# Side-chain swaps in a nanobody against a Cyanophyceae nucleotidyltransferase

Target, a nucleotidyltransferase from Cyanophyceae: MRDYTERLKDIQEAITDIEKYAVRGEKAFFENELIQVWIIHHLQIIGEASSTIPESFTRLHSEIPWQDMKDFRNLVVHEYFRVNLDTVWSITQEEIPDLKQKINQILL

Starting nanobody, numbered sequentially along the chain: EVQLVESGGGVVQPGGSLRLSCVASRIDDGIRIMAWYRQTPGNQRDWLATIWYSGRASYADSVKGRFTVSRDNAKNTVYLQMNSLRPEDTALYYCRDENRGYWGQGTLVTVSS

A model of the two together, with the target as the first chain:
Amino acid sequence: MRDYTERLKDIQEAITDIEKYAVRGEKAFFENELIQVWIIHHLQIIGEASSTIPESFTRLHSEIPWQDMKDFRNLVVHEYFRVNLDTVWSITQEEIPDLKQKINQILL
Amino acid sequence: EVQLVESGGGVVQPGGSLRLSCVASRIDDGIRIMAWYRQTPGNQRDWLATIWYSGRASYADSVKGRFTVSRDNAKNTVYLQMNSLRPEDTALYYCRDENRGYWGQGTLVTVSS
Repeated sequence: MRDYTERLKDIQEAITDIEKYAVRGEKAFFENELIQVWIIHHLQIIGEASSTIPESFTRLHSEIPWQDMKDFRNLVVHEYFRVNLDTVWSITQEEIPDLKQKINQILL
Repeated sequence: EVQLVESGGGVVQPGGSLRLSCVASRIDDGIRIMAWYRQTPGNQRDWLATIWYSGRASYADSVKGRFTVSRDNAKNTVYLQMNSLRPEDTALYYCRDENRGYWGQGTLVTVSS
């Protein structure tokens, strides 16, 4: 039980790290390779952490799109320099805020 | 080794509709993150939409409100419903497996009177 709590905290921290530079906006993201690499790296962290959470827990929290999160790892691991940056940017704007809210709710 | 095959392209009048399909084969664990792109001669491929395993989707501003992506995970298929088509939508349309980096061969859409 405590092991998946630590994984949830890992996800929470990675979201905070993504937001640190996503807040600089779309132009900064597409023009700055360091921001791109930073965000992609933390998406991979979210995917890795989510892949280790047992199904007994993930079934209790179906509000979280666990497979989508696991797929963040597959996207960035296999196609790091060939990943579609539009897809990465859309994750930061459309998926991450929703995920943040849901993870925070579980950890309260 | 994943093979993606797009279909459903054709000639349509302005204001018309088309539905594209992309079927994945030679895949053991199914499709995950999938995307649609298009390409006009002399230009790079433009991203149109991404669809997640859950069915959540993101769209480029140029097609938002006119195009809808959907998926059938049991059939390893994604769809692109294109409405209110314009001549500038004329292009070769591709699907891509975003997790594995594979492209389909493309299907041609021509919007002309």

All structures and outcomes here are a model's predictions, and none has been checked by experiment.

## 1. S58L + N99L

With S58L + N99L, predicted binding stays about where it was. In CDR2, L58 trades serine's hydrogen bond to target E94 for packing against target S90, E94 and E95. In CDR3, L99 gives up a hydrogen bond to the target's D71 backbone, but adds contact with L75 and a backbone hydrogen bond to R82. Gains and losses may cancel, and the starting design remains the parent.

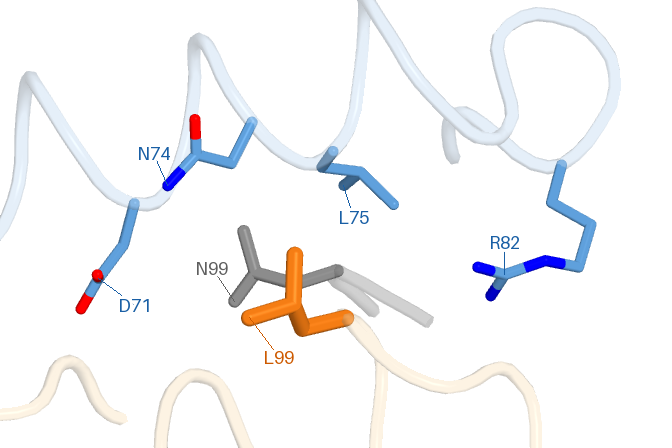
N99L with target D71, N74, L75 and R82, showing the old side chain in gray, the new in orange and the target in blue. Only one of the repeated predictions is pictured each time, with dashes for its possible hydrogen bonds; a bond that most other predictions lack is treated as absent in the text.

## 2. I33Y + T50R

Consider I33Y + T50R, which is expected to weaken binding sharply. Y33 in CDR1 keeps its contact with target D71 and hydrogen-bonds to the target's N74 backbone. R50 in CDR2 bonds to target S90, where threonine bonded to T87. Both side chains are much larger, so crowding may outweigh the new bonds.

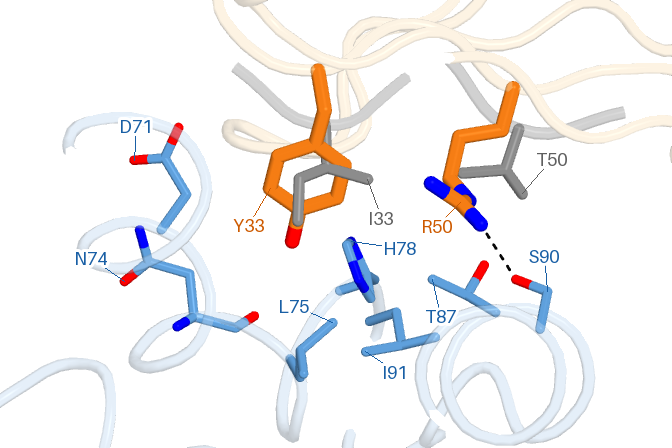
I33Y + T50R among target D71, N74, T87 and S90.

## 3. A57K + E98Q

A57K + E98Q gives a much looser predicted binder than the parent. A57 in CDR2 only grazes target E94, and lysine finds no stable partner. In CDR3, E98 brushes target L75, N84 and T87, while glutamine brushes only L75. Such faint contacts don't explain the drop.

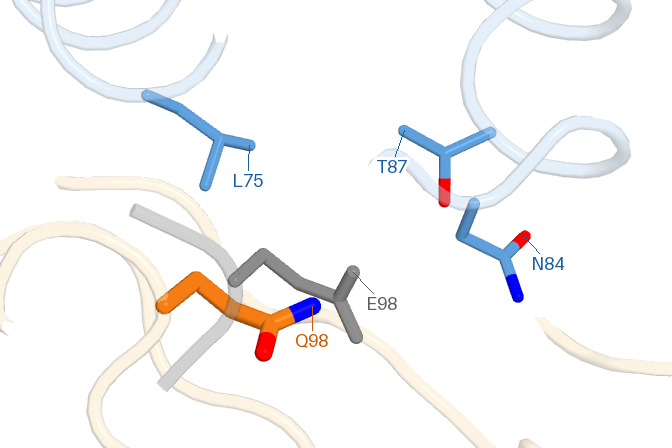
E98Q beside target L75, N84 and T87.

## 4. Y53F + R56D

Next is Y53F + R56D, probably a far worse binder. F53 preserves tyrosine's contacts with target Q67 and D68, which makes its CDR2 neighbor the likelier cause. R56 forms salt bridges with target E95 and D98 and a hydrogen bond to the E94 backbone. Aspartate loses these and puts negative charge near target D68 and E95.

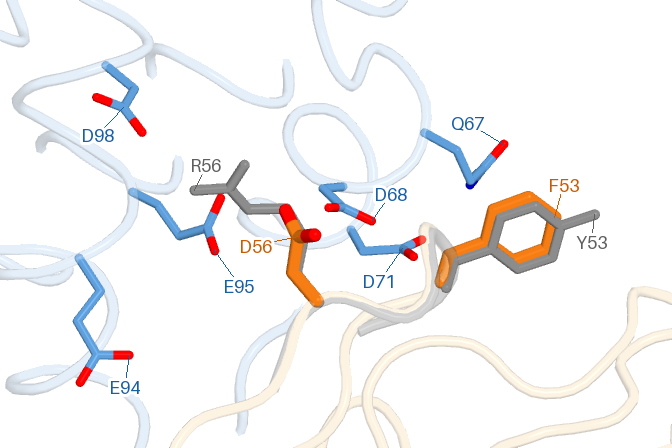
Y53F + R56D with target Q67, D68, E94, E95 and D98.

## 5. R100Y + G101Y

Looking at R100Y + G101Y, the predicted verdict is unfavorable. Y100 loses arginine's faint contact with target E79. Y101, where glycine only brushed target R82, lies against R82 and V83 and hydrogen-bonds to the V76 backbone. However, binder R32 leaves target Q67, and binder N99 loses its bond to target D71. Fitting the rings into CDR3 may disturb its neighbors.

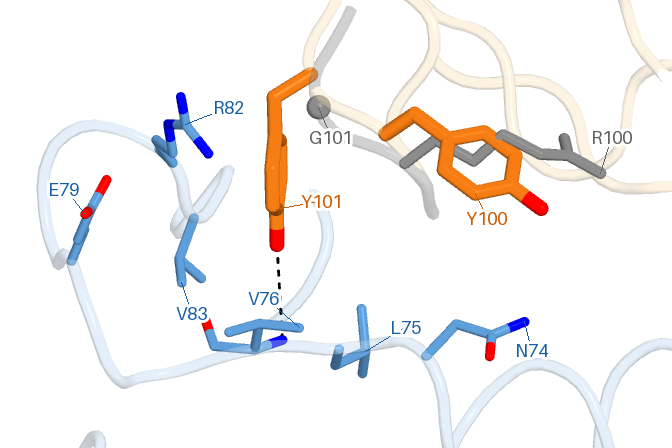
R100Y + G101Y near target V76, E79, R82 and V83.

## 6. R32W + T50E + R56E

When it comes to R32W + T50E + R56E, predicted binding gets much worse. The model cannot place the nanobody reliably, so only the old contacts offer clues. The swaps remove CDR1's salt bridge from R32 to target D71, the threonine that bonds to target T87, and R56's salt bridges. Two added carboxylates probably suit this acidic surface poorly too.

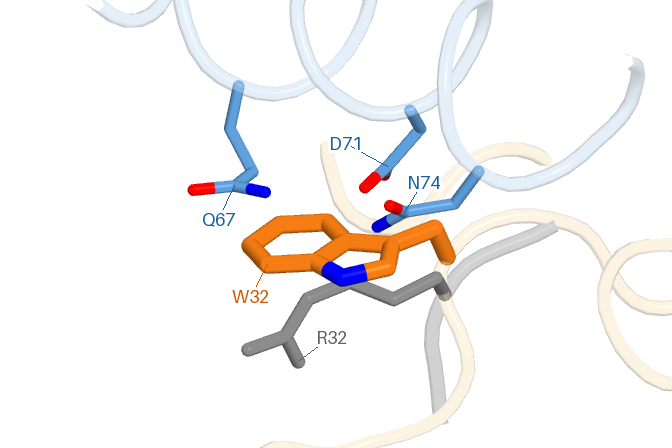
R32W laid onto the earlier design's pose, with target Q67, D71 and N74.

## 7. W52K + N99A

Take W52K + N99A, which is expected to improve binding. W52 in CDR2 rests against target D68, T87, I91 and E95, hydrogen-bonding to E95. Lysine touches only D68 and E95, but forms a salt bridge with the latter. A99 keeps contact with target N74 and loses the bond to D71. A slimmer, flexible residue may fit better at 52, though either swap could be responsible. This variant becomes the parent.

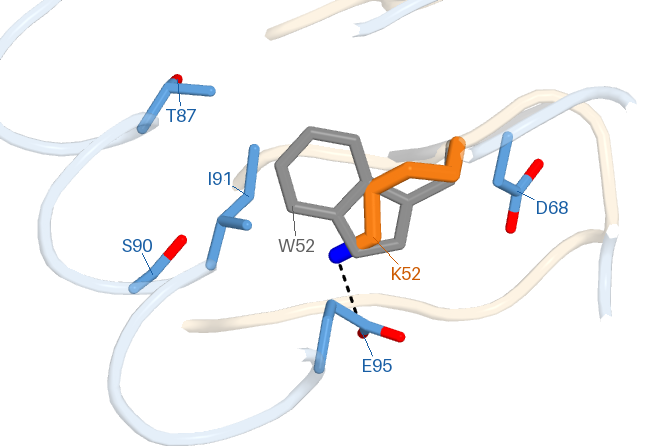
W52K with target D68, T87, I91 and E95.

## 8. S58L + R100N

S58L + R100N is modelled as binding far more loosely than the new parent. L58 again exchanges its bond to target E94 for packing, and position 100 has no lasting contact before or after. Elsewhere, binder K64 gains a salt bridge to target E94, while binder R56 stops packing against target E95 and binder E98 loses a bond to target T87. Since S58L was tolerated in variant 1, R100N may be acting indirectly.

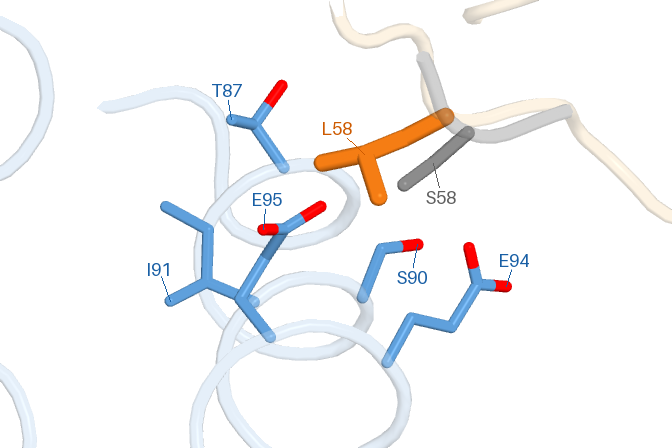
S58L beside target S90, E94 and E95.

## 9. Y53S + S58P + A99K

Y53S + S58P + A99K is probably a much worse binder. No dependable pose emerges. Serine removes the ring that lies against target Q67, proline cannot make S58's hydrogen bond to target E94, and lysine adds bulk and charge by target N74. Any of these could matter.

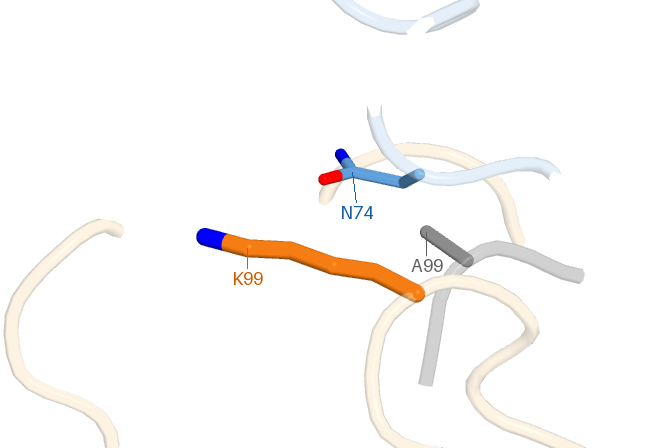
A99K next to target N74.

## 10. I33K + E98I

For I33K + E98I, the predicted verdict is strongly unfavorable, with no settled binding position. I33 contacts target D71, and isoleucine at 98 cannot replace glutamate's hydrogen bond to target T87. Lysine near an aspartate sounds attractive, but this position may need a compact, nonpolar shape.

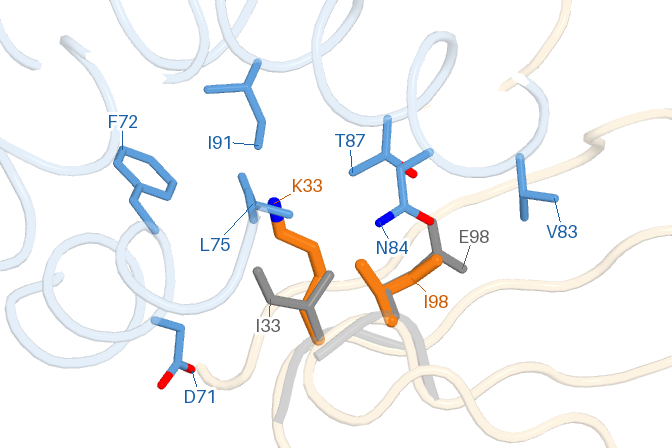
I33K + E98I laid onto the earlier design's pose, near target D71, L75 and T87.

## 11. T50S + S58I

With T50S + S58I, predicted binding falls steeply, and the pose becomes uncertain. In the parent, T50 both hydrogen-bonds to and presses against target T87. Serine keeps the hydroxyl but lacks the methyl group, which may matter for the fit. Isoleucine also removes S58's bond to target E94, and branches closer to the backbone than leucine does.

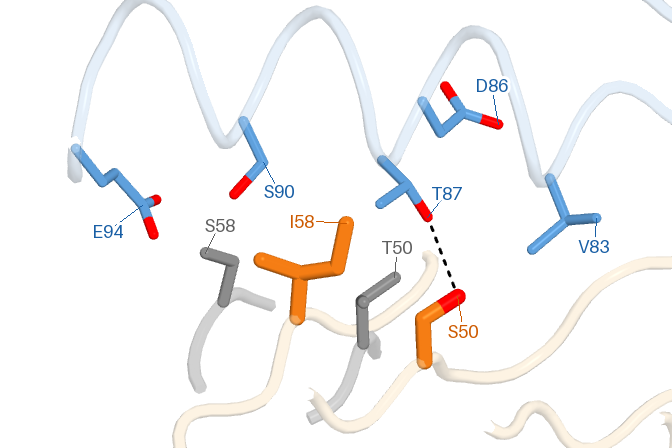
T50S + S58I with target T87, S90 and E94.

## 12. R32I + E98K

Consider R32I + E98K, which is expected to damage binding badly. The model finds no convincing complex. Isoleucine cannot form R32's salt bridge to target D71, and lysine reverses the charge of the residue that bonds to target T87.

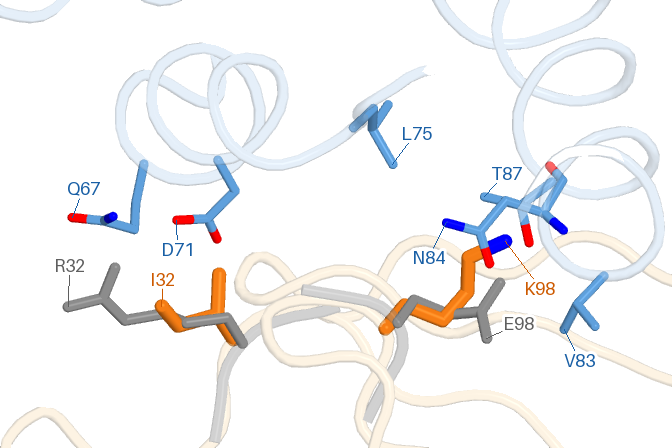
R32I + E98K laid onto the earlier design's pose, near target D71, N84 and T87.

## 13. R32N + A99L

R32N + A99L yields a far looser predicted binder, again without a trustworthy pose. Leucine at 99, beside target N74, was tolerated in variant 1, so suspicion falls on position 32. Asparagine is polar, but lacks the reach and charge that arginine offers target D71.

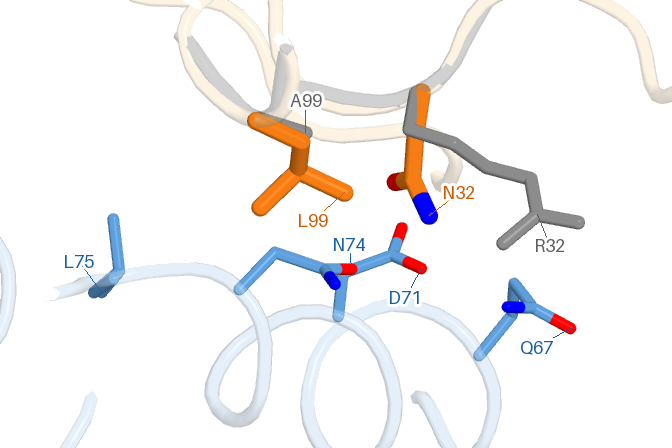
R32N + A99L laid onto the earlier design's pose, with target D71, N74 and L75.

## 14. R32L + I33L + R96N

Then comes R32L + I33L + R96N, probably a far weaker binder. Its placement is unresolved. In the parent, I33 touches target D71, and R96 in CDR3 only skims target V83 and N84. Every variant lacking R32 has lost its pose, which suggests that the salt bridge to D71 is an anchor, although R32 is never swapped alone.

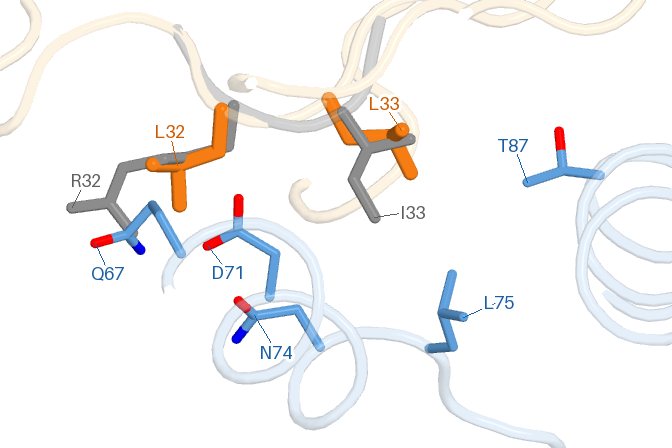
R32L + I33L laid onto the earlier design's pose, near target Q67, D71 and L75.

## 15. K52M + E98Q

Looking at K52M + E98Q, the predicted verdict is favorable. M52 gives up the salt bridge to target E95 and nestles against target D68, F72 and I91, so position 52 evidently needs no charge. Q98 keeps the bond to target T87 and adds a backbone hydrogen bond to N84. Binder R56 regains its bond to the target's E94 backbone, and binder S58 switches from target E94 to S90.

E98Q also appeared in the much weaker variant 3, so its effect may depend on context, or A57K may have caused that drop. Both swaps enter the parent.

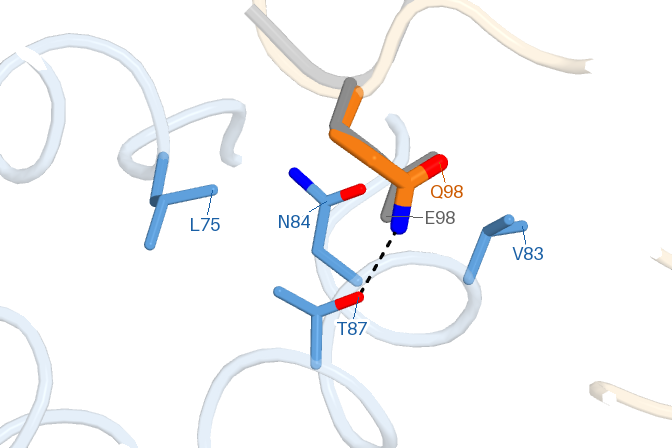
E98Q with target L75, V83, N84 and T87.

## 16. Y53K + A99P

As for Y53K + A99P, predicted binding gets much worse. K53 retains the contacts with target Q67 and D68, while P99 touches target D71 instead of N74. Binder Q98 loses its backbone bond to target N84, and binder M52 and R56 shift their contacts. Proline may distort CDR3, though losing the tyrosine could also contribute.

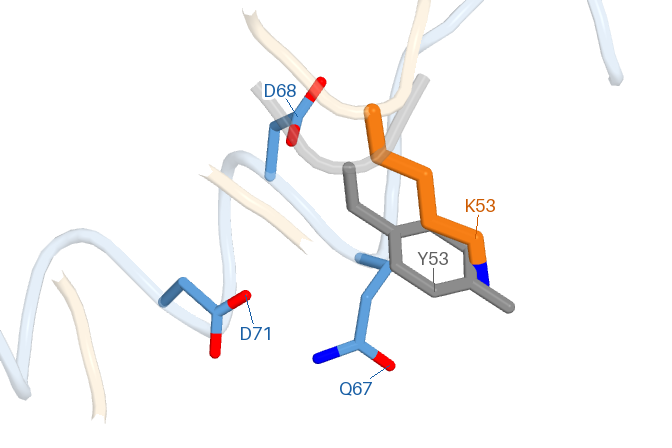
Y53K beside target Q67, D68 and D71.

## 17. A57P + S58L + A99L

Take A57P + S58L + A99L, which is expected to strengthen binding. L99 extends alanine's contact with target N74 to D71 and L75. L58 replaces a hydrogen bond to target S90 with packing against S90 and E94. Position 57 makes no stable contact either way, though proline may stiffen CDR2.

The gain comes despite binder R56 losing its salt bridge to target E95, M52 leaving target F72, and binder D61 approaching the like-charged target E26. The same leucines were neutral in variant 1, so the proline or the changes at 52 and 98 may make the difference. All three swaps are kept.

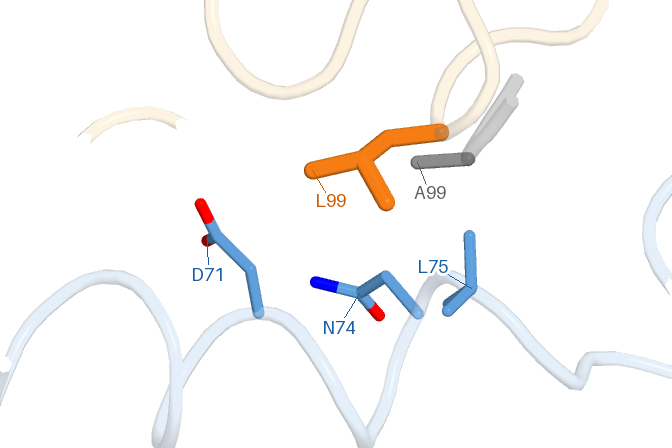
A99L against target D71, N74 and L75.

## What the predictions favor

Variant 17 is the best overall, carrying W52M + A57P + S58L + E98Q + N99L. It has a confidently modelled interface and is predicted to bind far better than the start.

Final sequence: EVQLVESGGGVVQPGGSLRLSCVASRIDDGIRIMAWYRQTPGNQRDWLATIMYSGRPLYADSVKGRFTVSRDNAKNTVYLQMNSLRPEDTALYYCRDQLRGYWGQGTLVTVSS

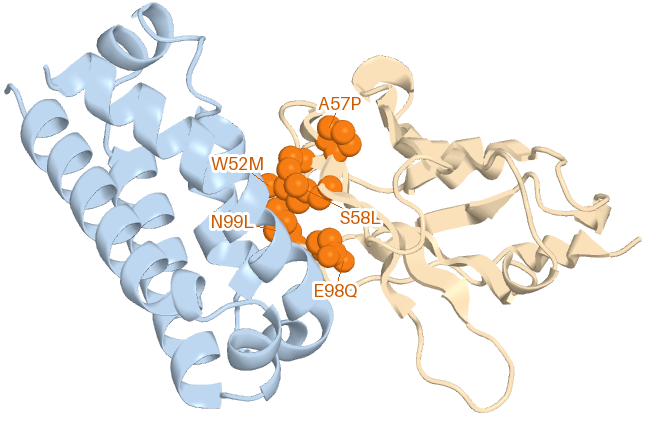
The whole final complex, with the target in pale blue, the binder in pale orange and the changed side chains as orange spheres.

On this acidic, helical surface, the predictions favor arginine at binder positions 32 and 56, paired with target D71 and D98. They favor keeping I33 against target D71 and L75, T50 against T87, and Y53 and S54 at Q67 and D68. In the framework, binder Y37 bonds to the target's V83 backbone and W47 rests on D86.

Around these, the model prefers flexible, nonpolar methionine at 52 for target I91, leucine at 58 for S90 and E94, and leucine at 99 for N74 and L75. Neutral, polar glutamine at 98 hydrogen-bonds to target N84 and T87.

The predictions argue against acids at binder position 56, resizing T50, proline at 99, and replacing R32, Y53 or R100, which ends up making a backbone hydrogen bond to target Y80. Since every swap comes with others, these preferences are inferred from combinations.